# Reworking a three-helix minibinder on a DUF1579 domain-containing protein

## The site and the starting design

The target was a DUF1579 domain-containing protein from a Xanthomonadales bacterium, and the binder was a 68-residue minibinder of three helices.

Target sequence: MTIATLIVLPVLLAAPAGRCEHSLVGTWISDARATMSFNRQHAKLEDRQLQFLDSLMGRLRVEFSATEIHLHMPDFEVEIEGELEPFAGFEEHDSYRVLFCNAHMVVIEAGVPMIDEREARTYFFVDENSVWTYVGNNNPKLPDLHIREYFVRVRPDLLTP

Starting binder sequence: DIEKKIEKKIEKIVKKVKKAAKKSGKDLKKVEKKIEKVLNFFESWGVDFILYRLFKIYNILLGFVKSS

Modelled complex:
Amino acid sequence: MTIATLIVLPVLLAAPAGRCEHSLVGTWISDARATMSFNRQHAKLEDRQLQFLDSLMGRLRVEFSATEIHLHMPDFEVEIEGELEPFAGFEEHDSYRVLFCNAHMVVIEAGVPMIDEREARTYFFVDENSVWTYVGNNNPKLPDLHIREYFVRVRPDLLTP
Amino acid sequence: DIEKKIEKKIEKIVKKVKKAAKKSGKDLKKVEKKIEKVLNFFESWGVDFILYRLFKIYNILLGFVKSS
């Protein structure tokens, strides 16, 4: 008497860890010092554009979960041609997915809510806790201004007073 | 084309800002002057920067409308 017992084991497939050296998951804040240090030296910007950019940087907080991105900017003031202008803060939530990664970068797809488009965005890892991304459109017909924004990883509990 | 796409998006932003100004009782002449100033500044940066920063333009103009 031979009874063939068909055992179907659910195979728990662990995602291979081999290709993605770094993860965006966590909380990041715009790094005004690193950003402006790079852009003053390398970006193709005039002084008034650099002054505006300096007034803007350091305000954005980005939180990545496994599937969602959360953006936050406070109310503050920006400088436009020597005058301070109010900036209305915002919060936005969106989905994202990883399109590609390697030892140096992670490429995501996320929406641009005001524009009703999805775009690819590349984060270049300086190290586990520091990234930068290009500021601007990826259109090859437009000049590359070499503008970067740097972000530093933070612990969420260090952002609460 | 990219320039036409930008123009349409800027027109939508301007329309939203003017609507918010009307609702808030702001002087539309002053709001239109502010819109022109902000847009002229960003136009000097080139097309690719405007596209990436369109929601920043909206938030600046909305901040003006809401601040007073």

The site posed a mixed chemical problem. Its middle was greasy, with the target's Phe52, Ile80, Phe87 and Met114 all exposed to the binder. Around that middle stood acids: the target's Glu83 and Glu85 on one side, and Glu117 on a loop on another. A binder therefore had to bury oily side chains and answer negative charge within a small area.

The starting design divided the work among its helices. Binder Lys5 and Lys9 on helix 1 formed salt bridges with target Glu117. On helix 2, binder Lys34 and Lys37 faced the target's Glu83 and Glu85, while binder Phe41, Phe42 and Trp45 covered target Phe52 and its neighbors. Helix 3 supplied the longest run of contacts, from binder Asp48 to Leu62.

Structures and outcomes alike were computed, not measured: every effect reported here rests on an interface score from a structure prediction model.

## Helix 2 and the Met114 loop

Mutant F41L, Y58K; standing against the parent sequence: predicted to underperform it. The parent sequence was kept. Binder Phe41, on helix 2, had lain against the target's Phe52, Ile80 and Glu81, and binder Tyr58, on helix 3, against target Met114. The model did not place the mutant reliably, so its new contacts could not be read. The contacts therefore gave no reason for the loss, and neither mutation could be blamed separately.

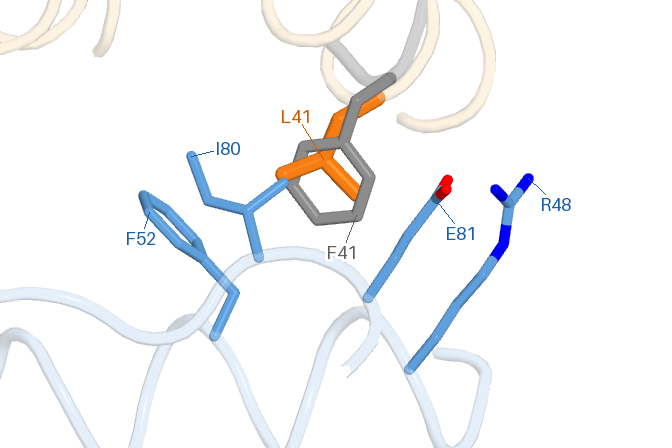
Close-up of F41L, with the old side chain in gray, the new one in orange and the target's Arg48, Phe52, Ile80 and Glu81 in blue. Dashes in these pictures mark polar contacts in a single prediction; the text follows the consensus of the predictions, so the two can differ.

Predicted affinity after Y58F stood about level with that of the parent sequence, which was retained. This mutation removed only the hydroxyl of binder Tyr58. The phenylalanine still rested on target Met114, as the tyrosine had. Elsewhere, binder Lys5 lost its salt bridge with target Glu117, and binder Lys9 lost its contact with target Ile115. The likely reading is that the aromatic ring mattered more here than the hydroxyl.

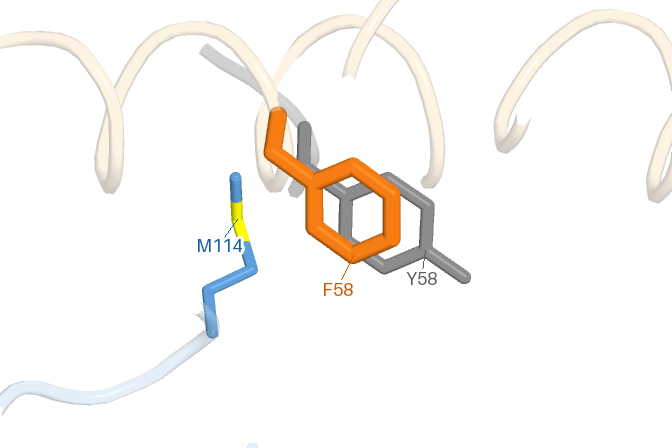
Close-up of Y58F, with the target's Met114 drawn.

## The end of helix 2 over Phe52

The predicted grip of the W45F mutant on the target tightened. W45F was carried forward into a new parent sequence. Binder Trp45, near the end of helix 2, had covered the target's Leu45, Gln49 and Phe52. The smaller phenylalanine covered the same three residues, and binder Phe49 gained a contact with target Phe52. An inference is that a single ring filled this greasy spot with less crowding than the bulkier indole.

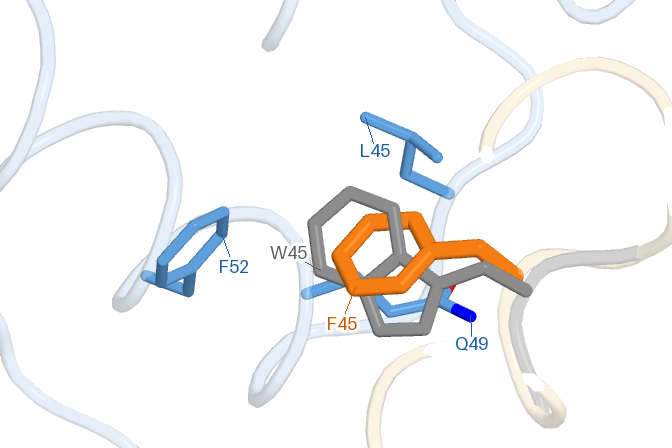
Close-up of W45F, with the target's Leu45, Gln49 and Phe52 drawn.

## The middle and end of helix 3

Scored the K56Y mutant; predicted verdict: strongly beneficial. K56Y joined W45F in the parent sequence. Binder Lys56, in the middle of helix 3, had laid its chain over the target's Leu56, Met73 and Phe87 without pairing its charge with any acid. Tyr56 met the target's Phe52 and Leu56 instead. Binder Lys9 gained packing against target Glu117, while binder Phe49 lost Phe52 and binder Tyr52 lost target Val135. An aromatic ring probably suited this oily surface better than a charged amine with no partner.

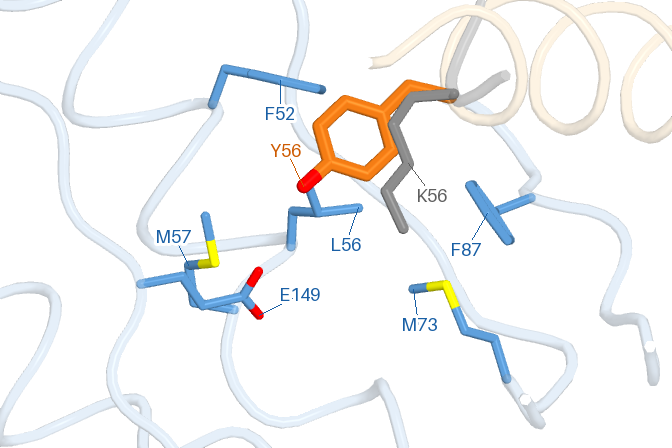
Close-up of K56Y, with the target's Phe52, Leu56, Met57, Met73, Phe87 and Glu149 drawn.

L51W appeared, by prediction, to have almost no effect on binding to the target, and the parent sequence stayed as it was. Binder Leu51, early in helix 3, had only grazed target Ile115. The tryptophan reached target Glu117 and lay against it, but the salt bridge between binder Lys5 and that same glutamate disappeared. The gain in contact may have been offset by the lost charge pairing.

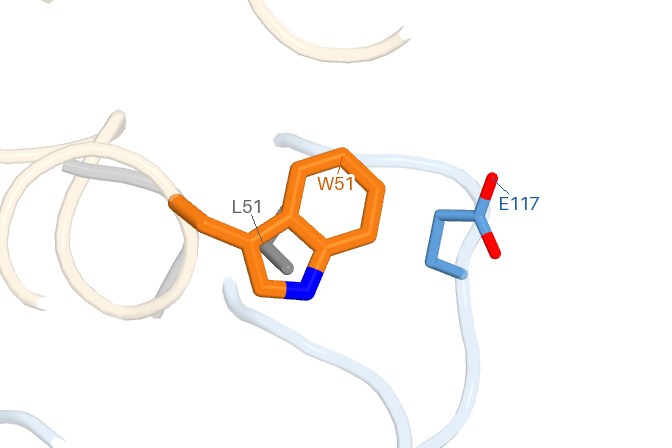
Close-up of L51W, with the target's Glu117 drawn.

Mutant G63W; standing against the parent sequence: predicted to underperform it by a wide margin. The mutation was dropped. Binder Gly63, toward the end of helix 3, had sat lightly beside the target's Pro86, Phe87 and Ala88. Trp63 pressed against Pro86, and contacts shifted far from it. Binder Lys9 lost both its packing and its salt bridge with target Glu117, moving to Met114, and binder Asp48 lost target Asn137. Binder Ile2 gained Ile115, and binder Lys5 gained packing on Glu117. The large side chain probably had too little room where glycine had left the surfaces close.

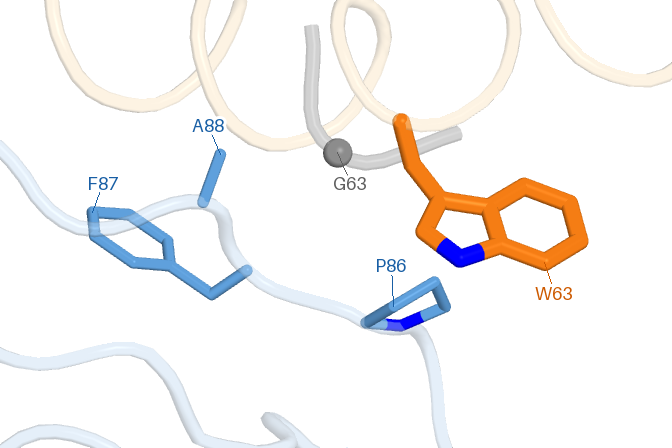
Close-up of G63W, with the target's Pro86, Phe87 and Ala88 drawn.

Predicted affinity after K29E, F55P stood below that of the parent sequence, which was retained. Binder residue 29, on helix 2, had no steady target contact as lysine or as glutamate. Binder Phe55, on helix 3, had covered the target's Phe90, Pro113 and Met114; Pro55 kept the last two and added Val112, but lost Phe90. Other contacts were gained: binder Phe49 with Phe52, binder Tyr56 with Met73, and a salt bridge from binder Arg53 to target Glu149. The shorter reach of proline toward Phe90 may have contributed, though the pair was not separated.

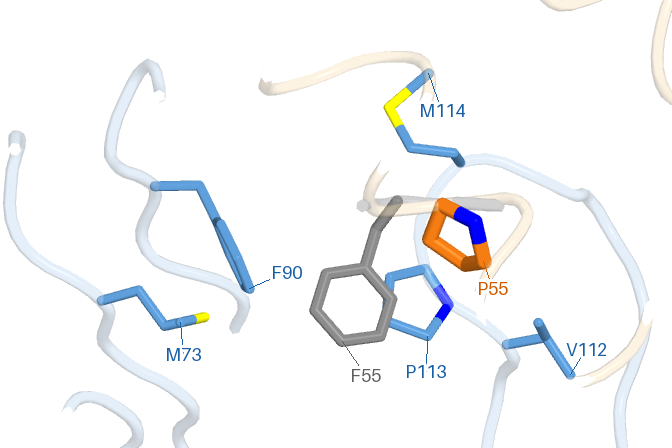
Close-up of F55P, with the target's Met73, Phe90, Val112, Pro113 and Met114 drawn.

## Helix 1 charge and the Phe45 contact

The predicted grip of the K5I, F45D mutant loosened severely, and neither mutation was kept. Binder Lys5, on helix 1, had held a salt bridge with target Glu117; Ile5 had no steady target contact. Binder Phe45 had covered the target's Leu45, Gln49 and Phe52; Asp45 touched none of them steadily. Binder Ser44 exchanged its backbone hydrogen bond to target Gln49 for a side-chain bond to target Arg48. Binder Asp48 also lost Asn137, while binder Ile2 gained Asn139. The mutant removed a charge pair and an oily contact together, a plausible reason for the drop, but their shares remained unknown.

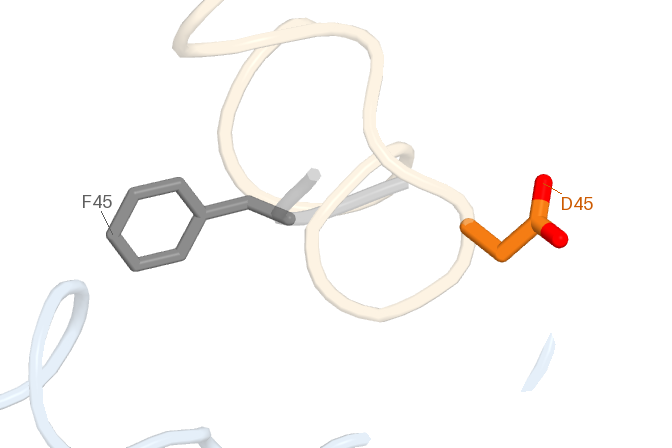
Close-up of F45D, with the old binder laid onto the new pose and no target residue close enough to be drawn.

Scored the F42L, F45Y mutant; predicted verdict: strongly detrimental. The parent sequence stood. Binder Leu42, on helix 2, still lay on target Phe52, as Phe42 had. Tyr45, however, moved onto the target's Glu46 and Gln49, leaving Leu45 and Phe52. Binder Lys5 lost its salt bridge with target Glu117, and binder Arg53 lost Val135. Binder Phe49, Tyr52 and Tyr56 gained Phe52, Val135 and Met73 respectively, without rescuing the score. The added hydroxyl may have fitted poorly against the greasy part of the site, although the change at residue 42 could also have contributed.

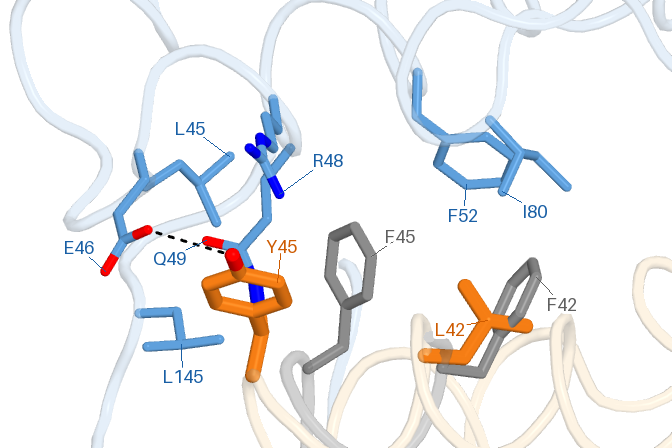
Close-up of F45Y and F42L, with the target's Leu45, Glu46, Arg48, Gln49, Phe52, Ile80 and Leu145 drawn.

## Helix 3 over the strands

I60T appeared, by prediction, to impair binding to the target badly, and the parent sequence was left unchanged. Binder Ile60, on helix 3, had been set firmly against the target's Phe52, Val78, Ile80 and Phe87. Thr60 made only light contact with Val78, Ile80, Glu85, Pro86 and Phe87, and no longer met Phe52. Binder Tyr52 gained Val135 and binder Ser67 gained Pro86, both away from the loss. With just one mutation made, the likely cause was the exchange of an oily side chain for a smaller, more polar one.

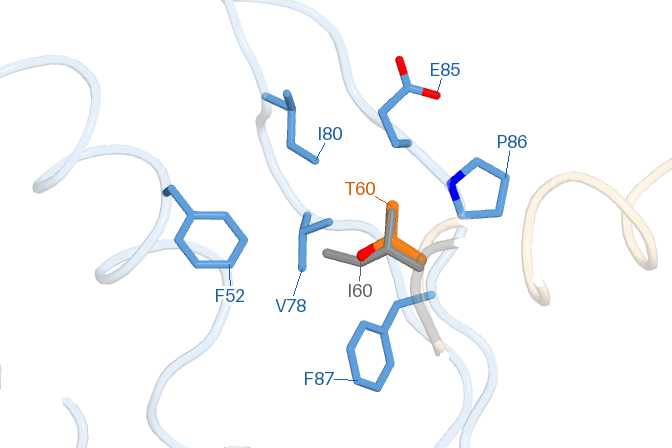
Close-up of I60T, with the target's Phe52, Val78, Ile80, Glu85, Pro86 and Phe87 drawn.

Mutant D48Y, N59G; standing against the parent sequence: predicted to underperform it. Both mutations were set aside. At the start of helix 3, binder Tyr48 kept the contact with target Asn137 that Asp48 had made. Farther along, Gly59 kept the backbone-to-backbone hydrogen bond with target Ala88 but lost the side-chain contact with Phe87. The helix 1 charges rearranged: binder Lys12 replaced Lys5 as the salt-bridge partner of target Glu117, and the side chain of binder Lys16 bonded to the backbone of Met114. Binder Phe49 exchanged Ile147 for Phe52. The missing side chain at residue 59 may have cost useful contact, but the mutant did not isolate it.

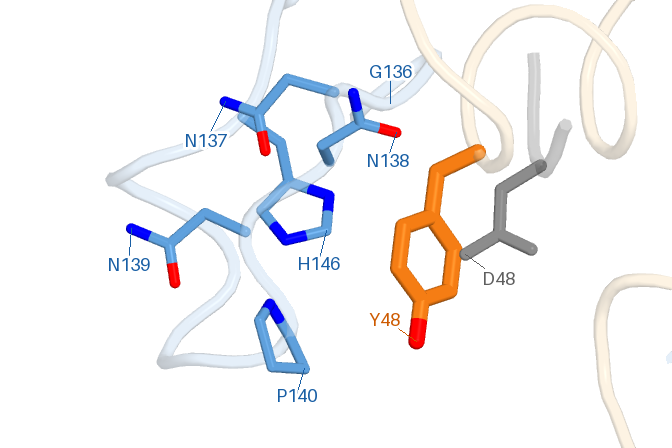
Close-up of D48Y, with the target's Gly136, Asn137, Asn138, Asn139, Pro140 and His146 drawn.

Predicted affinity after L62F stood below that of the parent sequence, so leucine was kept. Binder Leu62, near the end of helix 3, had rested on target Ala88. The larger Phe62 touched that alanine only faintly, while binder Ser67 gained a contact with target Pro86. The aromatic ring was probably too bulky to settle against this small residue as leucine had.

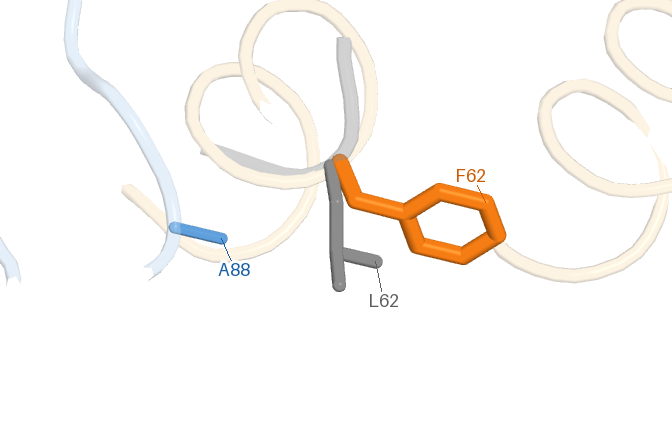
Close-up of L62F, with the target's Ala88 drawn.

## Met114 revisited, and the two ends of the interface

The predicted grip of the Y58F mutant neither tightened nor loosened appreciably, and the parent sequence was retained. This was the same mutation as before, now made alongside Phe45 and Tyr56. Binder Phe58 again lay against target Met114, with no other contact change noted. The repeat supported the earlier inference that the ring, not the hydroxyl, did the work.

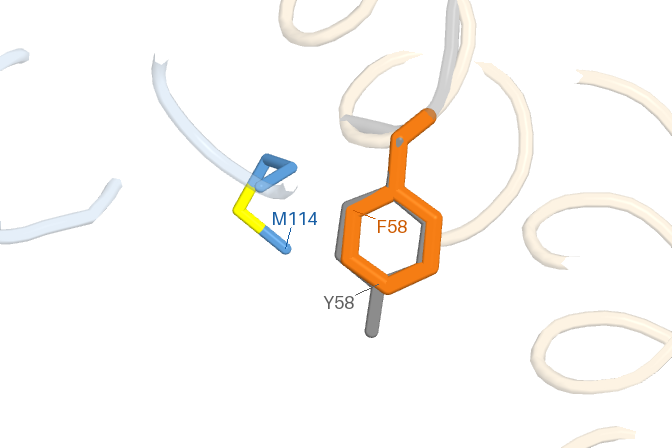
Close-up of Y58F in the later parent sequence, with the target's Met114 drawn.

Scored the F45N mutant; predicted verdict: strongly detrimental. Phe45 stayed. In place of the phenylalanine's contacts with the target's Leu45, Gln49 and Phe52, Asn45 lay against target Glu46 and hydrogen-bonded to it. Binder Lys5 lost its salt bridge with Glu117, binder Lys9 lost its packing there, and binder Ser44 lost its backbone bond to Gln49. Ser44 gained a side-chain bond to Arg48, binder Ile2 gained Asn139, and binder Arg53 came near target Arg121, a like charge. One new polar bond probably could not repay the loss of the oily ring.

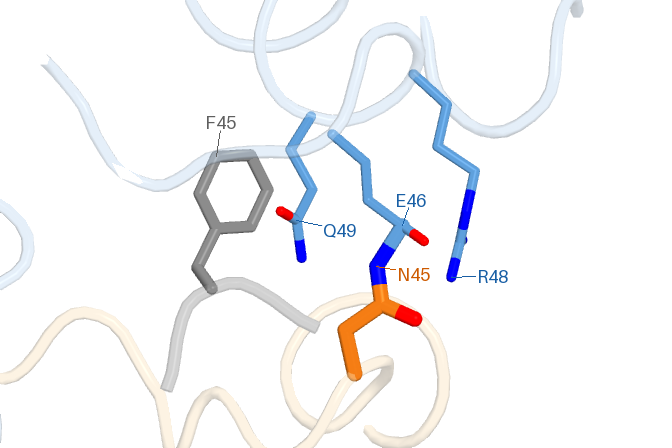
Close-up of F45N, with the old binder laid onto the new pose and the target's Glu46, Arg48 and Gln49 drawn.

F49R, L51D appeared, by prediction, to impair binding to the target badly, and both mutations were rejected. Binder Phe49, on helix 3, had covered the target's Val135 and Ile147; Arg49 only brushed Leu142. Binder Leu51 had been near Ile115, whereas Asp51 lay against Asn137 and close to target Glu119, another negative charge. Binder Lys5 also lost its salt bridge with Glu117, and binder Arg53 lost Val135. Placing charges where oily side chains had been was the probable trouble, with the two contributions unresolved.

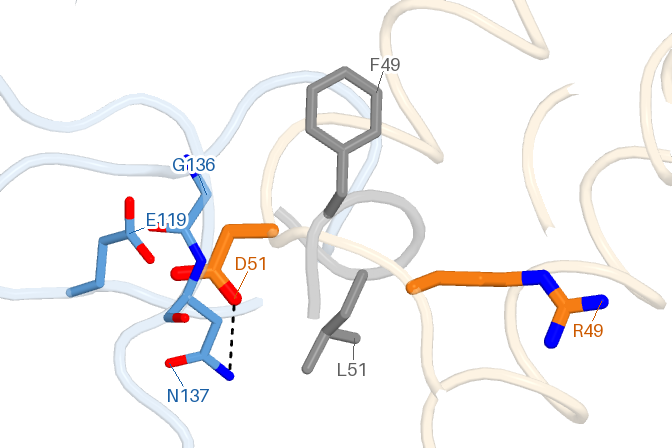
Close-up of F49R and L51D, with the old binder laid onto the new pose and the target's Glu119, Gly136 and Asn137 drawn.

## Helix 3 beside Phe90 and Glu92

Mutant Y52F, F55P; standing against the parent sequence: predicted to underperform it. The parent sequence was unchanged. Binder Tyr52 had made slight contact with the target's Val112, Glu119 and Gly136; Phe52 settled more firmly on Tyr134, Val135 and Gly136. Pro55 kept Pro113 and Met114 but again lost Phe90. Binder Phe49 gained target Phe52, binder Ser44 bonded to Arg48, and binder Arg53 formed a salt bridge with Glu149, while binder Lys9 lost its packing on Glu117. The lost Phe90 contact may have outweighed these gains, although Y52F was not tested alone.

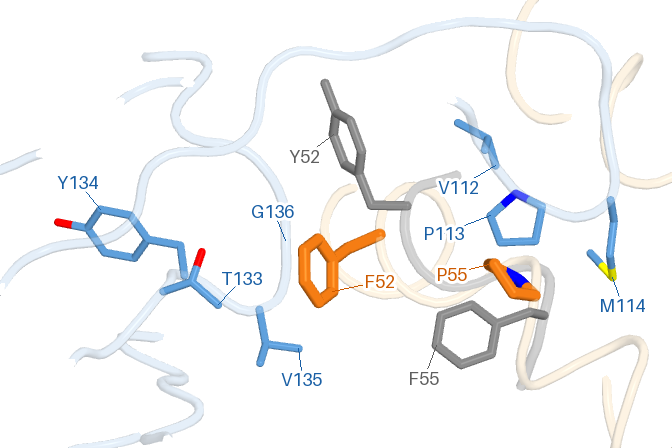
Close-up of Y52F and F55P, with the target's Val112, Pro113, Met114, Thr133, Tyr134, Val135 and Gly136 drawn.

Predicted affinity after K18L, F55P stood below that of the parent sequence, and neither mutation was kept. Binder residue 18, on helix 1, had no steady target contact before or after. Pro55 retained only Pro113 of the three residues Phe55 had covered, losing Phe90 and Met114. Binder Phe49, Leu51 and Tyr52 gained the target's Phe52, Asn137 and Val135. The small proline again seemed to leave part of this surface uncovered, a likely but not isolated cause.

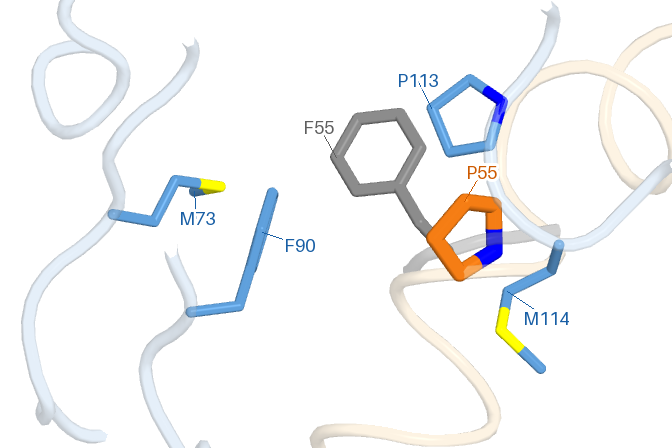
Close-up of F55P in the mutant that also carried K18L, with the target's Met73, Phe90, Pro113 and Met114 drawn.

The predicted grip of the F55K, N59S mutant on the target tightened. Both mutations were carried forward. Binder Lys55 kept the contacts with the target's Phe90, Pro113 and Met114 that Phe55 had made, and added packing and a salt bridge with Glu92. Ser59 kept its contact with Phe87 and its backbone-to-backbone bond with Ala88, while its side chain added a bond to Ala88's backbone. Binder Ile13, Lys37 and Leu51 gained Met114, Glu81 and Ile115. Binder Lys9 lost its packing and salt bridge with Glu117, and binder Phe49 lost Ile147. The new charge pair and polar bond offered a plausible reason, but the mutations were not separated.

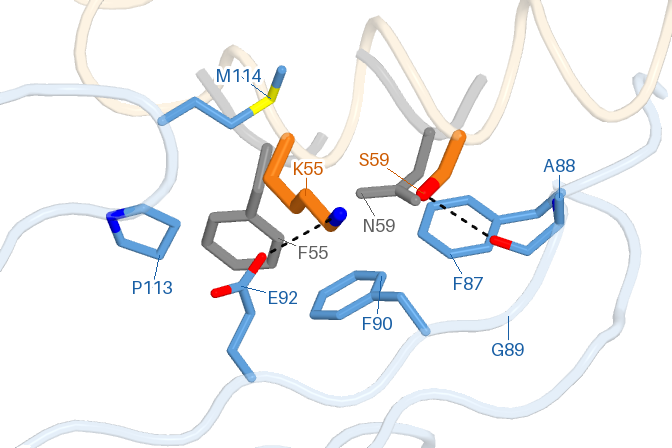
Close-up of F55K and N59S, with the target's Phe87, Ala88, Gly89, Phe90, Glu92, Pro113 and Met114 drawn.

## The outer part of helix 1

Scored the K22R mutant; predicted verdict: inconsequential, or nearly so. The parent sequence was retained. Binder residue 22, on helix 1, had no steady target contact as lysine or arginine. The mutation also preserved the positive charge, so little change was unsurprising.

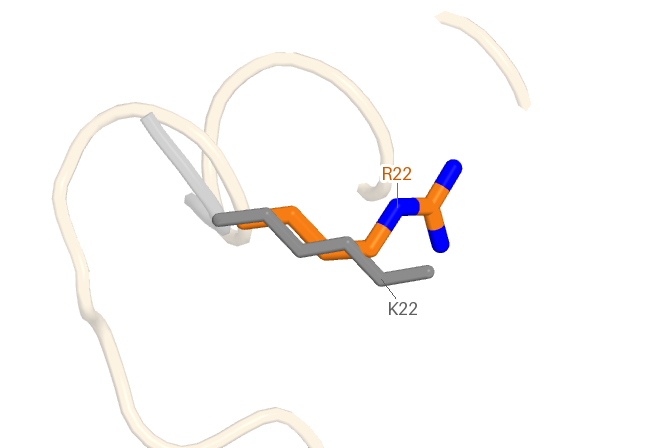
Close-up of K22R, with no target residue close enough to be drawn.

## The finished interface

The overall best was the parent sequence carrying W45F, K56Y, F55K and N59S. It was predicted to bind far better than the starting design, and the model was confident in its interface. Whether it binds in reality remains unknown.

Final binder sequence: DIEKKIEKKIEKIVKKVKKAAKKSGKDLKKVEKKIEKVLNFFESFGVDFILYRLKYIYSILLGFVKSS

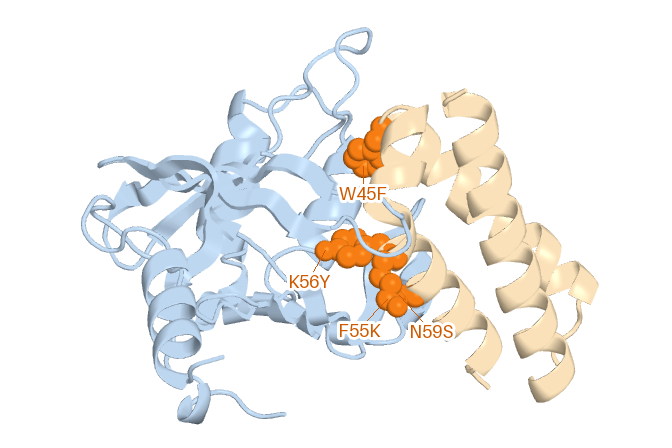
The whole final complex, with the target in pale blue, the binder in pale orange and the side chains that differ from the start as orange spheres.

## What this target wants from a binder

The predictions favored an oily center with charge placed only where the target could answer it. Binder residue 45 needed a plain aromatic side chain over the target's Leu45, Gln49 and Phe52. Phenylalanine surpassed tryptophan, and asparagine alone was severely damaging. Aspartate and tyrosine also fared very badly, though each came with a second mutation.

On helix 3, the predictions favored tyrosine over lysine at residue 56, among the target's greasy residues, and isoleucine over threonine at residue 60. Residue 58 needed an aromatic ring against Met114, and tyrosine and phenylalanine served about equally. Leucine suited residue 62 beside Ala88, and glycine suited residue 63, where tryptophan was far too large.

Positive charge looked useful opposite the target's acids. In the final model, binder Lys5 paired with Glu117, Lys34 with Glu85, Lys37 with Glu83 and Glu85, and Lys55 with Glu92. The evidence was weaker here: Lys34 and Lys37 were never varied, and Lys5 was changed only alongside Phe45. Lysine at residue 55 and serine at residue 59 were favored as a pair. Proline at 55 accompanied a loss in all three of its mutants, always with another change, and glycine at 59 was tested only with D48Y.

The predictions advised against polar replacements in the oily center, bulk at residues 62 and 63, and acids near the target's own glutamates. That last caution rests on paired mutations. Changes at binder residues without steady target contact offered little to build on: K22R alone left the prediction almost unchanged.